Student: Which surface of the target, shikimate kinase, does this minibinder cover? Here are the sequences.

Target: MKVVLVGFMGSGKTTVSRLLGQKMNLPVTDLDDVIVEQAGPIPVIFETNGETFFRQIEHDLLLECLNQEGILATGGGTPIREDNVAALTDDDALVVLLKANPETTVARVDNDPNRPLLKEDFSTKHVQEMIDARAEHYQNVCDMQIQTDAYTPDEIAEMIIREVVDREREVG

Starting binder: MSDRLELKPFLVADVDEDGRRVVRLIVIIRYGGRERRFTLEVFMDDPEALRELRRLYRRLRRLFARLQR

This is the structural model for those sequences.
């Protein structure tokens, strides 16, 4: 992979990943879409087999995706497992954490038909608690963080591309 | 393990308390079970300062890679 996006749901990963694919002329992969394609709807997997089983499928498919070239958007919980952190940090891809304020996250999830973990609890307090619980995991995996509330999606994509270009020049 | 020097640099694009766009270089240093954080901040609209911050970030990343060998 060239770029990997991490962050909580509603942080803008889908929008930014699509823009990156367009601007860089690279394929875009969404890990949750790959999971759904291979194993069915994520809420069903959680309900039927439990979170541990889901996280193993997620890990296996993450490794497969990382062997491909392109832009990868990950699930909000993907950095929870240490072996996912190791896989992301051992890869040459630029790992970017996209952050959004809890209020922005709640607003975006309310408009998203695929919201498996926030269905019963939409409060900004609950979203902040989930983000806080994951903060160290996100920090451990990322090379770069962007506060998405401060920038347009186009500006975010351009910042990421500039960092990719700078890294390629350093290797050359 | 905990005796090994670990150094993790990363960039943060954010805003400051006045709403002005900034880039921060954050360096997390772990040694002997202790953690230190070091932060340098420049304005996004200062291209020379930003260039120097990004240069420092790349140098620290190379150092980090050598320490992991």

Tutor: It covers the target's strand from M144 to Q147, the flanking loops and nearby helices, one of which carries the acidic E163 and D166. The binder's first strand pairs with that target strand, and its helix meets the acidic patch. The binder has 69 residues, so every higher number belongs to the target. All structures and binding effects here are computed rather than measured. Each candidate is compared with the template, meaning the best design so far.

Student: In which direction does L11Y+V12M shift predicted affinity?

Tutor: Downward, so the template stays. Both mutations sit in the first strand. Y11 gains packing against M144 and a hydrogen bond to E163, but loses the backbone hydrogen bond from L11 to D143. M12 touches Q145, as valine does. The binder's R58 also loses its salt bridge to D166. The bulky tyrosine may disturb the pairing, though its effect can't be separated from methionine's.

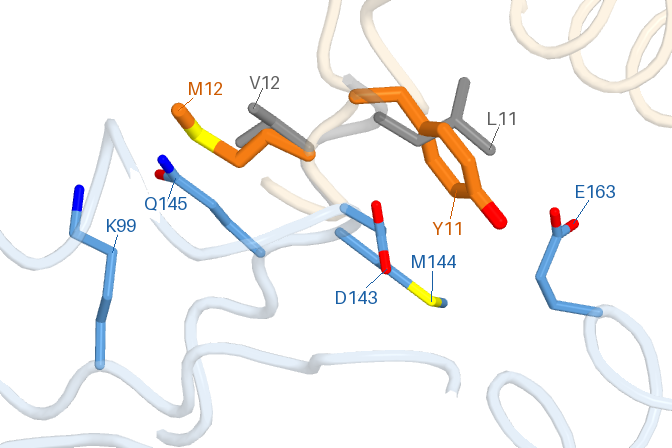
L11Y+V12M near target D143, M144, Q145 and E163, with old side chains gray, new ones orange and target residues blue. Here and below, any dashes link polar atoms that lie close in one sampled model; the discussion ignores those that don't recur across predictions.

Student: True or false: E6R+K8H would outperform the template in binding.

Tutor: True, by prediction, and it becomes the template. In the first strand, K8 rests against N140 and hydrogen-bonds to the backbone of C142, whereas H8 bonds to the backbones of both Q139 and C142. Position 6 has no lasting target contact either way. Histidine's ring may suit this pair of backbone groups, but the charge reversal at position 6 could also contribute.

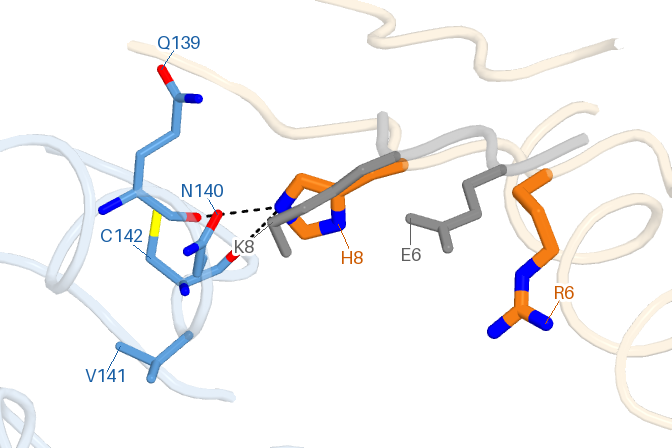
E6R+K8H with target Q139, N140 and C142.

Student: Would F10Y+L11R tighten or loosen the grip?

Tutor: Loosen it greatly, the predictions say. F10 lies against Q139, D143 and Q145, while Y10 keeps only Q145. R11 gains a salt bridge to E163 but loses the backbone bond to D143, as Y11 does. A new charge pair apparently can't make up for a poorly seated strand.

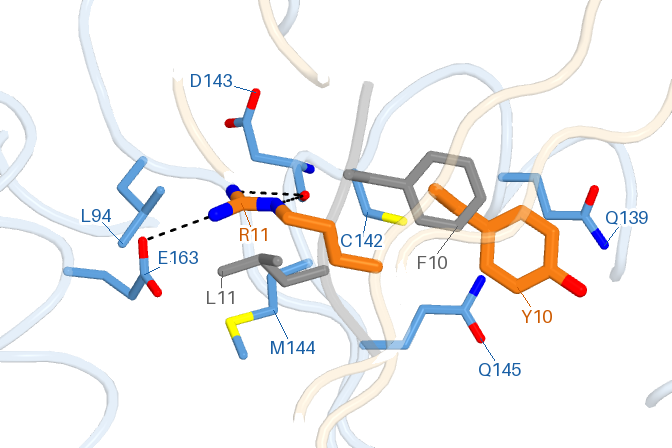
F10Y+L11R with target Q139, D143, Q145 and E163.

Student: Does A13T+R54N reduce the binder's affinity?

Tutor: Yes, predicted affinity falls sharply. In the template, A13 pairs with the backbone of Q145 and Q147 and nestles against I146, Y151 and M159. On the helix, R54 forms salt bridges to E163 and D166. The candidate can't be placed reliably on the target, so its contacts are unknown. Threonine may crowd a nonpolar spot, and asparagine lacks the charge for those bridges.

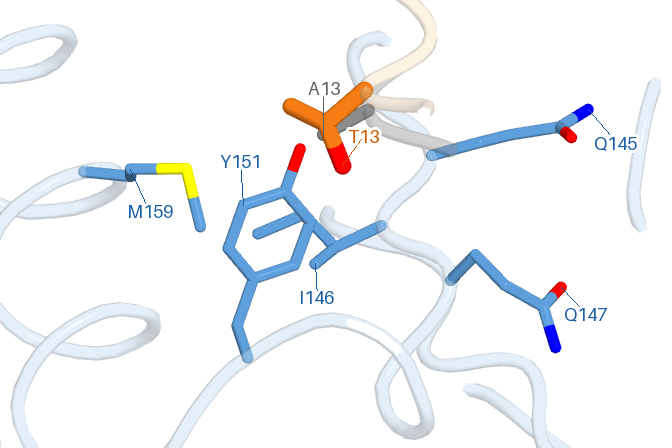
A13T with target I146, Y151 and M159.

Student: Say what F10N+L11S does to the interaction.

Tutor: It loosens the modelled interaction severely, and no dependable bound arrangement emerges. Small polar side chains replace the ring that covers Q139, D143 and Q145 and the leucine whose backbone pairs with the target. Serine can make the same backbone bonds in principle, so lost packing or a less stable strand is a plausible cause.

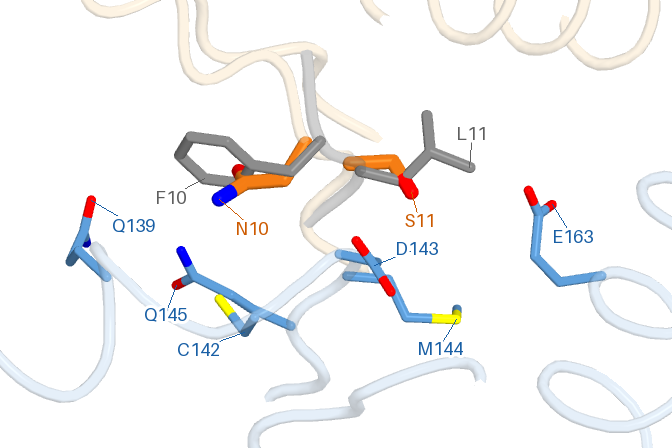
F10N+L11S with target Q139, D143, M144 and Q145.

Student: Summarise the binding consequence of D14S+R21F.

Tutor: Greatly reduced binding is predicted. The template's D14 touches Q147 and bonds through its backbone to Y151. From the second strand, R21 bonds to the backbone of A150, lies against Y151 and pairs with E155. The candidate's placement is uncertain, but a phenylalanine side chain offers neither that hydrogen bond nor that salt bridge. D14S may share the blame.

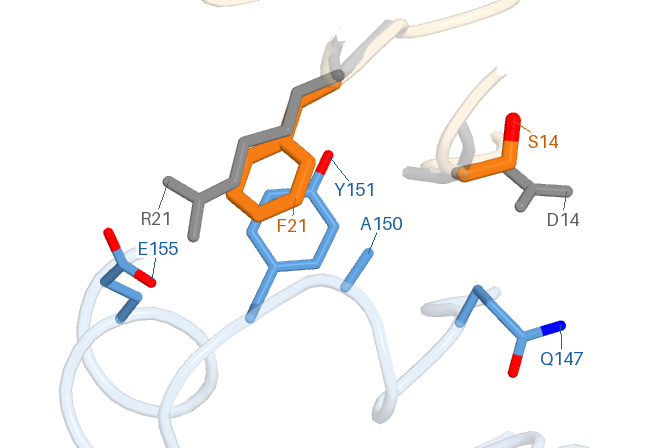
D14S+R21F laid onto the template's pose, with target Q147, A150, Y151 and E155.

Student: Which way does M44Q+R58A move affinity?

Tutor: Upward, as computed, and both mutations carry forward. In a binder loop, Q44 keeps methionine's contact with Y151 and adds a hydrogen bond to it, something an amide does well. On the helix, A58 still touches E170 but gives up arginine's salt bridge to D166. That bridge seems dispensable, though neither mutation is tested alone.

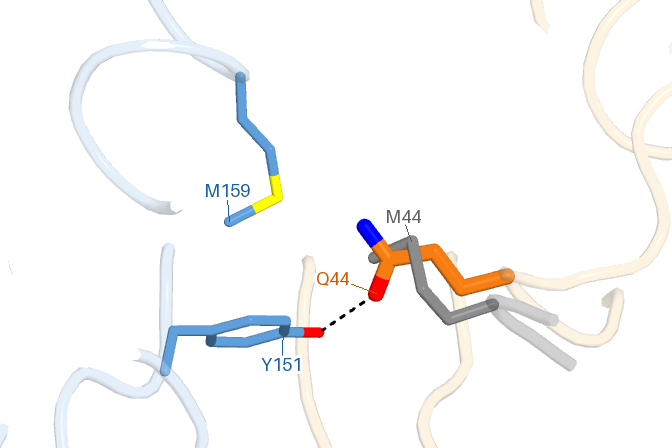
M44Q with target Y151 and M159.

Student: True or false: L11A+R61Y would bind better than the template.

Tutor: False, it is expected to underperform. A11 keeps both backbone bonds, to D143 and Q145. On the helix, Y61 still leans on R167 and removes the meeting of two positive charges there, but sacrifices the salt bridge from R61 to E170. That loss may matter, as may alanine's weaker preference for strands.

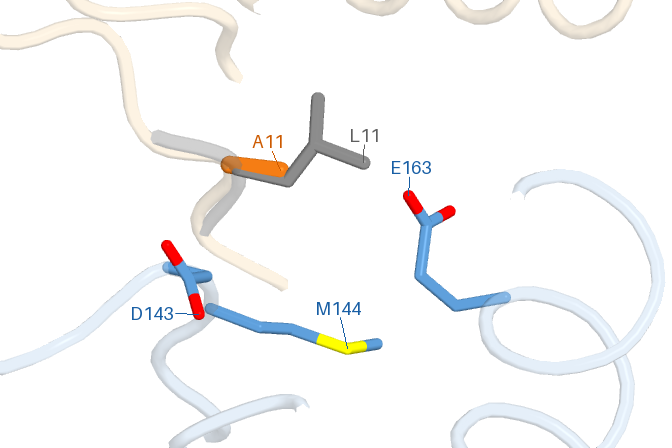
L11A with target D143, M144 and E163.

Student: Would I26V+R54K tighten or loosen the hold on the target?

Tutor: Tighten it, in the prediction, making this the new template. K54 keeps arginine's salt bridges to E163 and D166, consistent with this patch favoring a positive charge. Position 26, in the second strand, has no persistent target contact before or after, and the binder's F10 loses touch with Q145. These contacts don't explain the gain.

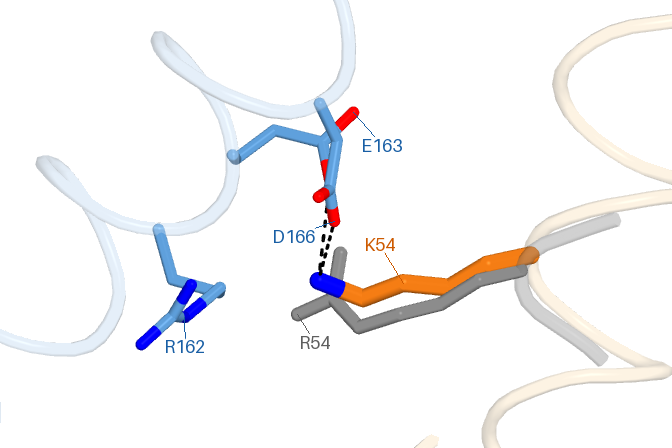
R54K with target R162, E163 and D166.

Student: Does V15L+D16N lower affinity?

Tutor: No, predicted affinity is about the same, and the template stays. In the first strand, L15 settles against A150, which valine only grazes, while neither D16 nor N16 holds a target contact. The binder's F10 regains Q145, but the added packing seems to count for little.

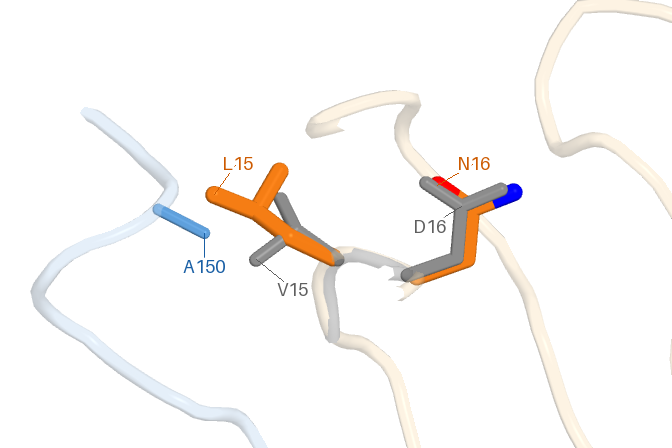
V15L+D16N with target A150.

Student: What does V15L+V27I do to the interaction?

Tutor: Nothing notable; the modelled interaction holds, and neither mutation is kept. L15 again reaches A150, while position 27 in the second strand makes no regular target contact with either side chain. Both candidates with L15 suggest that more nonpolar bulk here brings little.

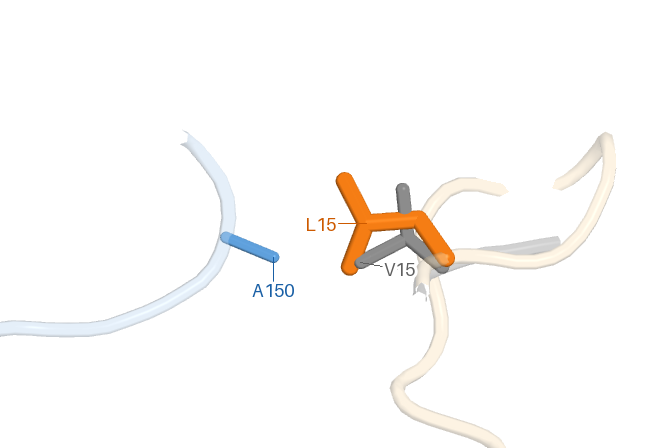
V15L with target A150.

Student: How would you sum up binding for A13I+R21E?

Tutor: Reduced, according to the prediction. I13 preserves alanine's backbone pairing and packing, and also reaches M144. E21 hydrogen-bonds to Y151 but loses arginine's links to A150 and E155. The binder's Q44 also lets go of Y151, and R61 stops packing against R167. A negative charge near E155 is probably unfavorable, and isoleucine may displace its neighbors.

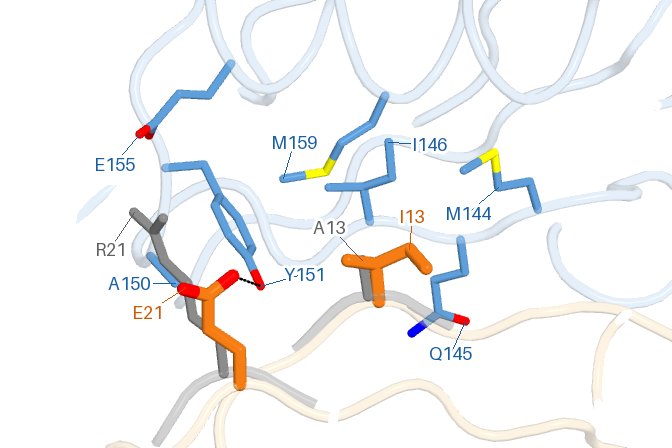
A13I+R21E with target M144, A150, Y151, E155 and M159.

Student: Predict the direction in which D14A+R30K shifts affinity.

Tutor: Neither direction; computed affinity is about level, so the template stands. A14 loses contact with Q147 but retains the backbone bond to Y151. In the second strand, R30 hydrogen-bonds to N140, whereas K30 merely brushes E136 and N140. Neither original side chain looks essential, which points toward R21F as the likelier problem in D14S+R21F.

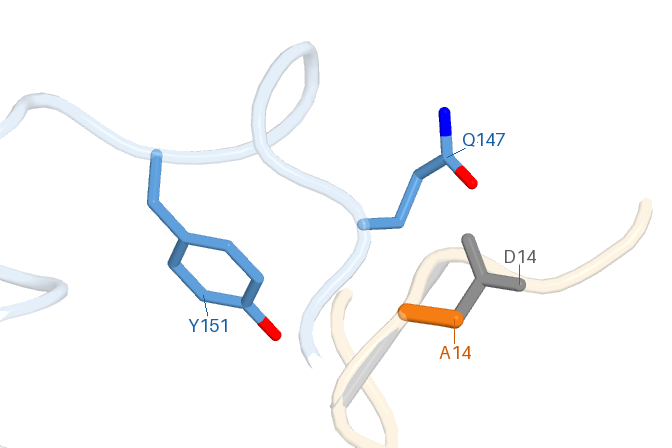
D14A with target Q147 and Y151.

Student: True or false: D3E+H8K would beat the template at binding.

Tutor: False, the two are predicted to tie, and the template is retained. Position 3, in a loop, engages no target residue consistently. K8 keeps the contacts with N140 and C142, trading histidine's bond to Q139 for a salt bridge to D143. Either residue seems acceptable, so be wary of crediting histidine alone for the gain from E6R+K8H.

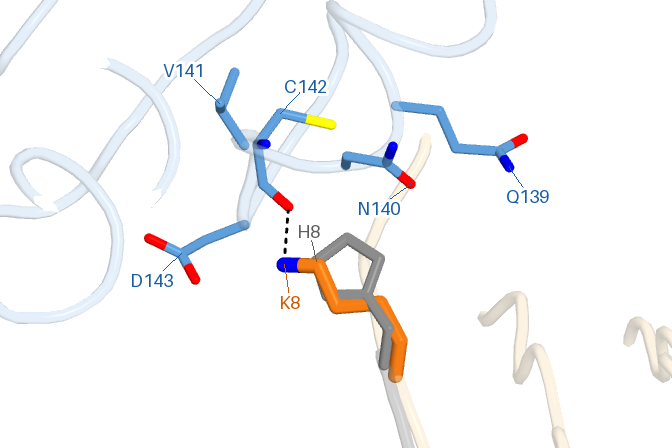
H8K with target Q139, N140, C142 and D143.

Student: Would R21V+R61K make the grip tighter or looser?

Tutor: Far looser, as modelled, with no trustworthy placement on the target. Valine is too short and nonpolar to reproduce the bonds from R21 to A150 and E155, while lysine keeps the charge with which R61 pairs to E170. That makes R21V the stronger suspect, although it isn't isolated.

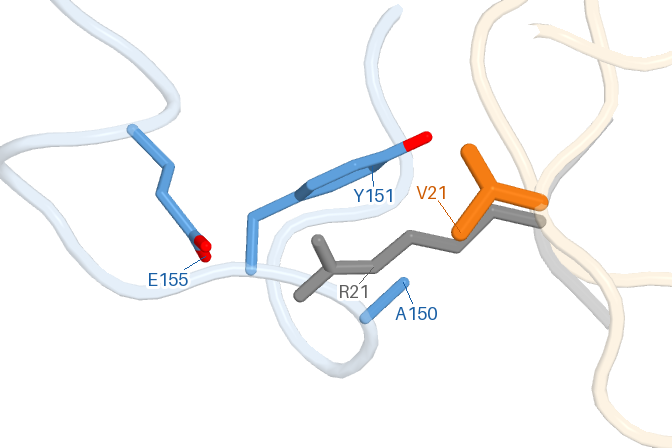
R21V with target A150, Y151 and E155.

Student: Which design comes out best overall?

Tutor: The one carrying E6R+K8H+I26V+M44Q+R54K+R58A. It is predicted to bind far better than the start, and its interface is modelled with confidence.

Final binder: MSDRLRLHPFLVADVDEDGRRVVRLVVIIRYGGRERRFTLEVFQDDPEALRELKRLYARLRRLFARLQR

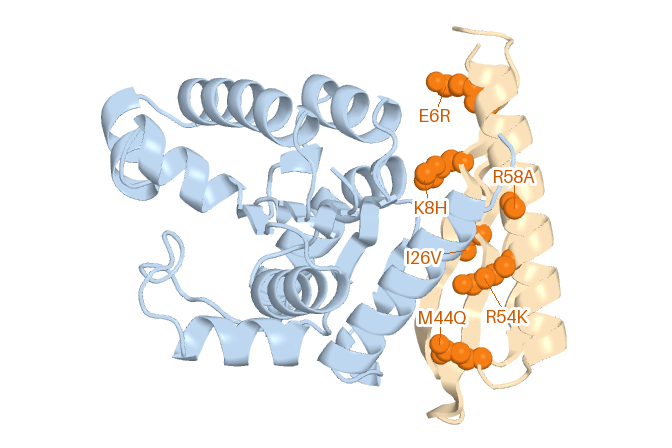
The whole final complex, with the target pale blue, the binder pale orange and side chains that differ from the start as orange spheres.

Student: What does this target want from a binder?

Tutor: The predictions favor a well-seated strand, with binder positions 11 and 13 pairing to the backbone of D143, Q145 and Q147. They prefer aromatic F10, nonpolar L11 and small A13, with histidine or lysine at 8. Around the target's Y151, they favor R21, which also reaches A150 and E155, and a hydrogen-bonding Q44. On the binder's helix, they favor positive charges at 54, facing E163 and D166, and probably at 61, facing E170, while 58 can be small.

Because the mutations come in pairs, these preferences are inferences. Still, the predictions argue against replacing R21, removing the charge at 54, making 10 more polar, swapping out L11 or enlarging 13. Above all, they disfavor new side-chain contacts that cost the backbone pairing or the bonds made by R21.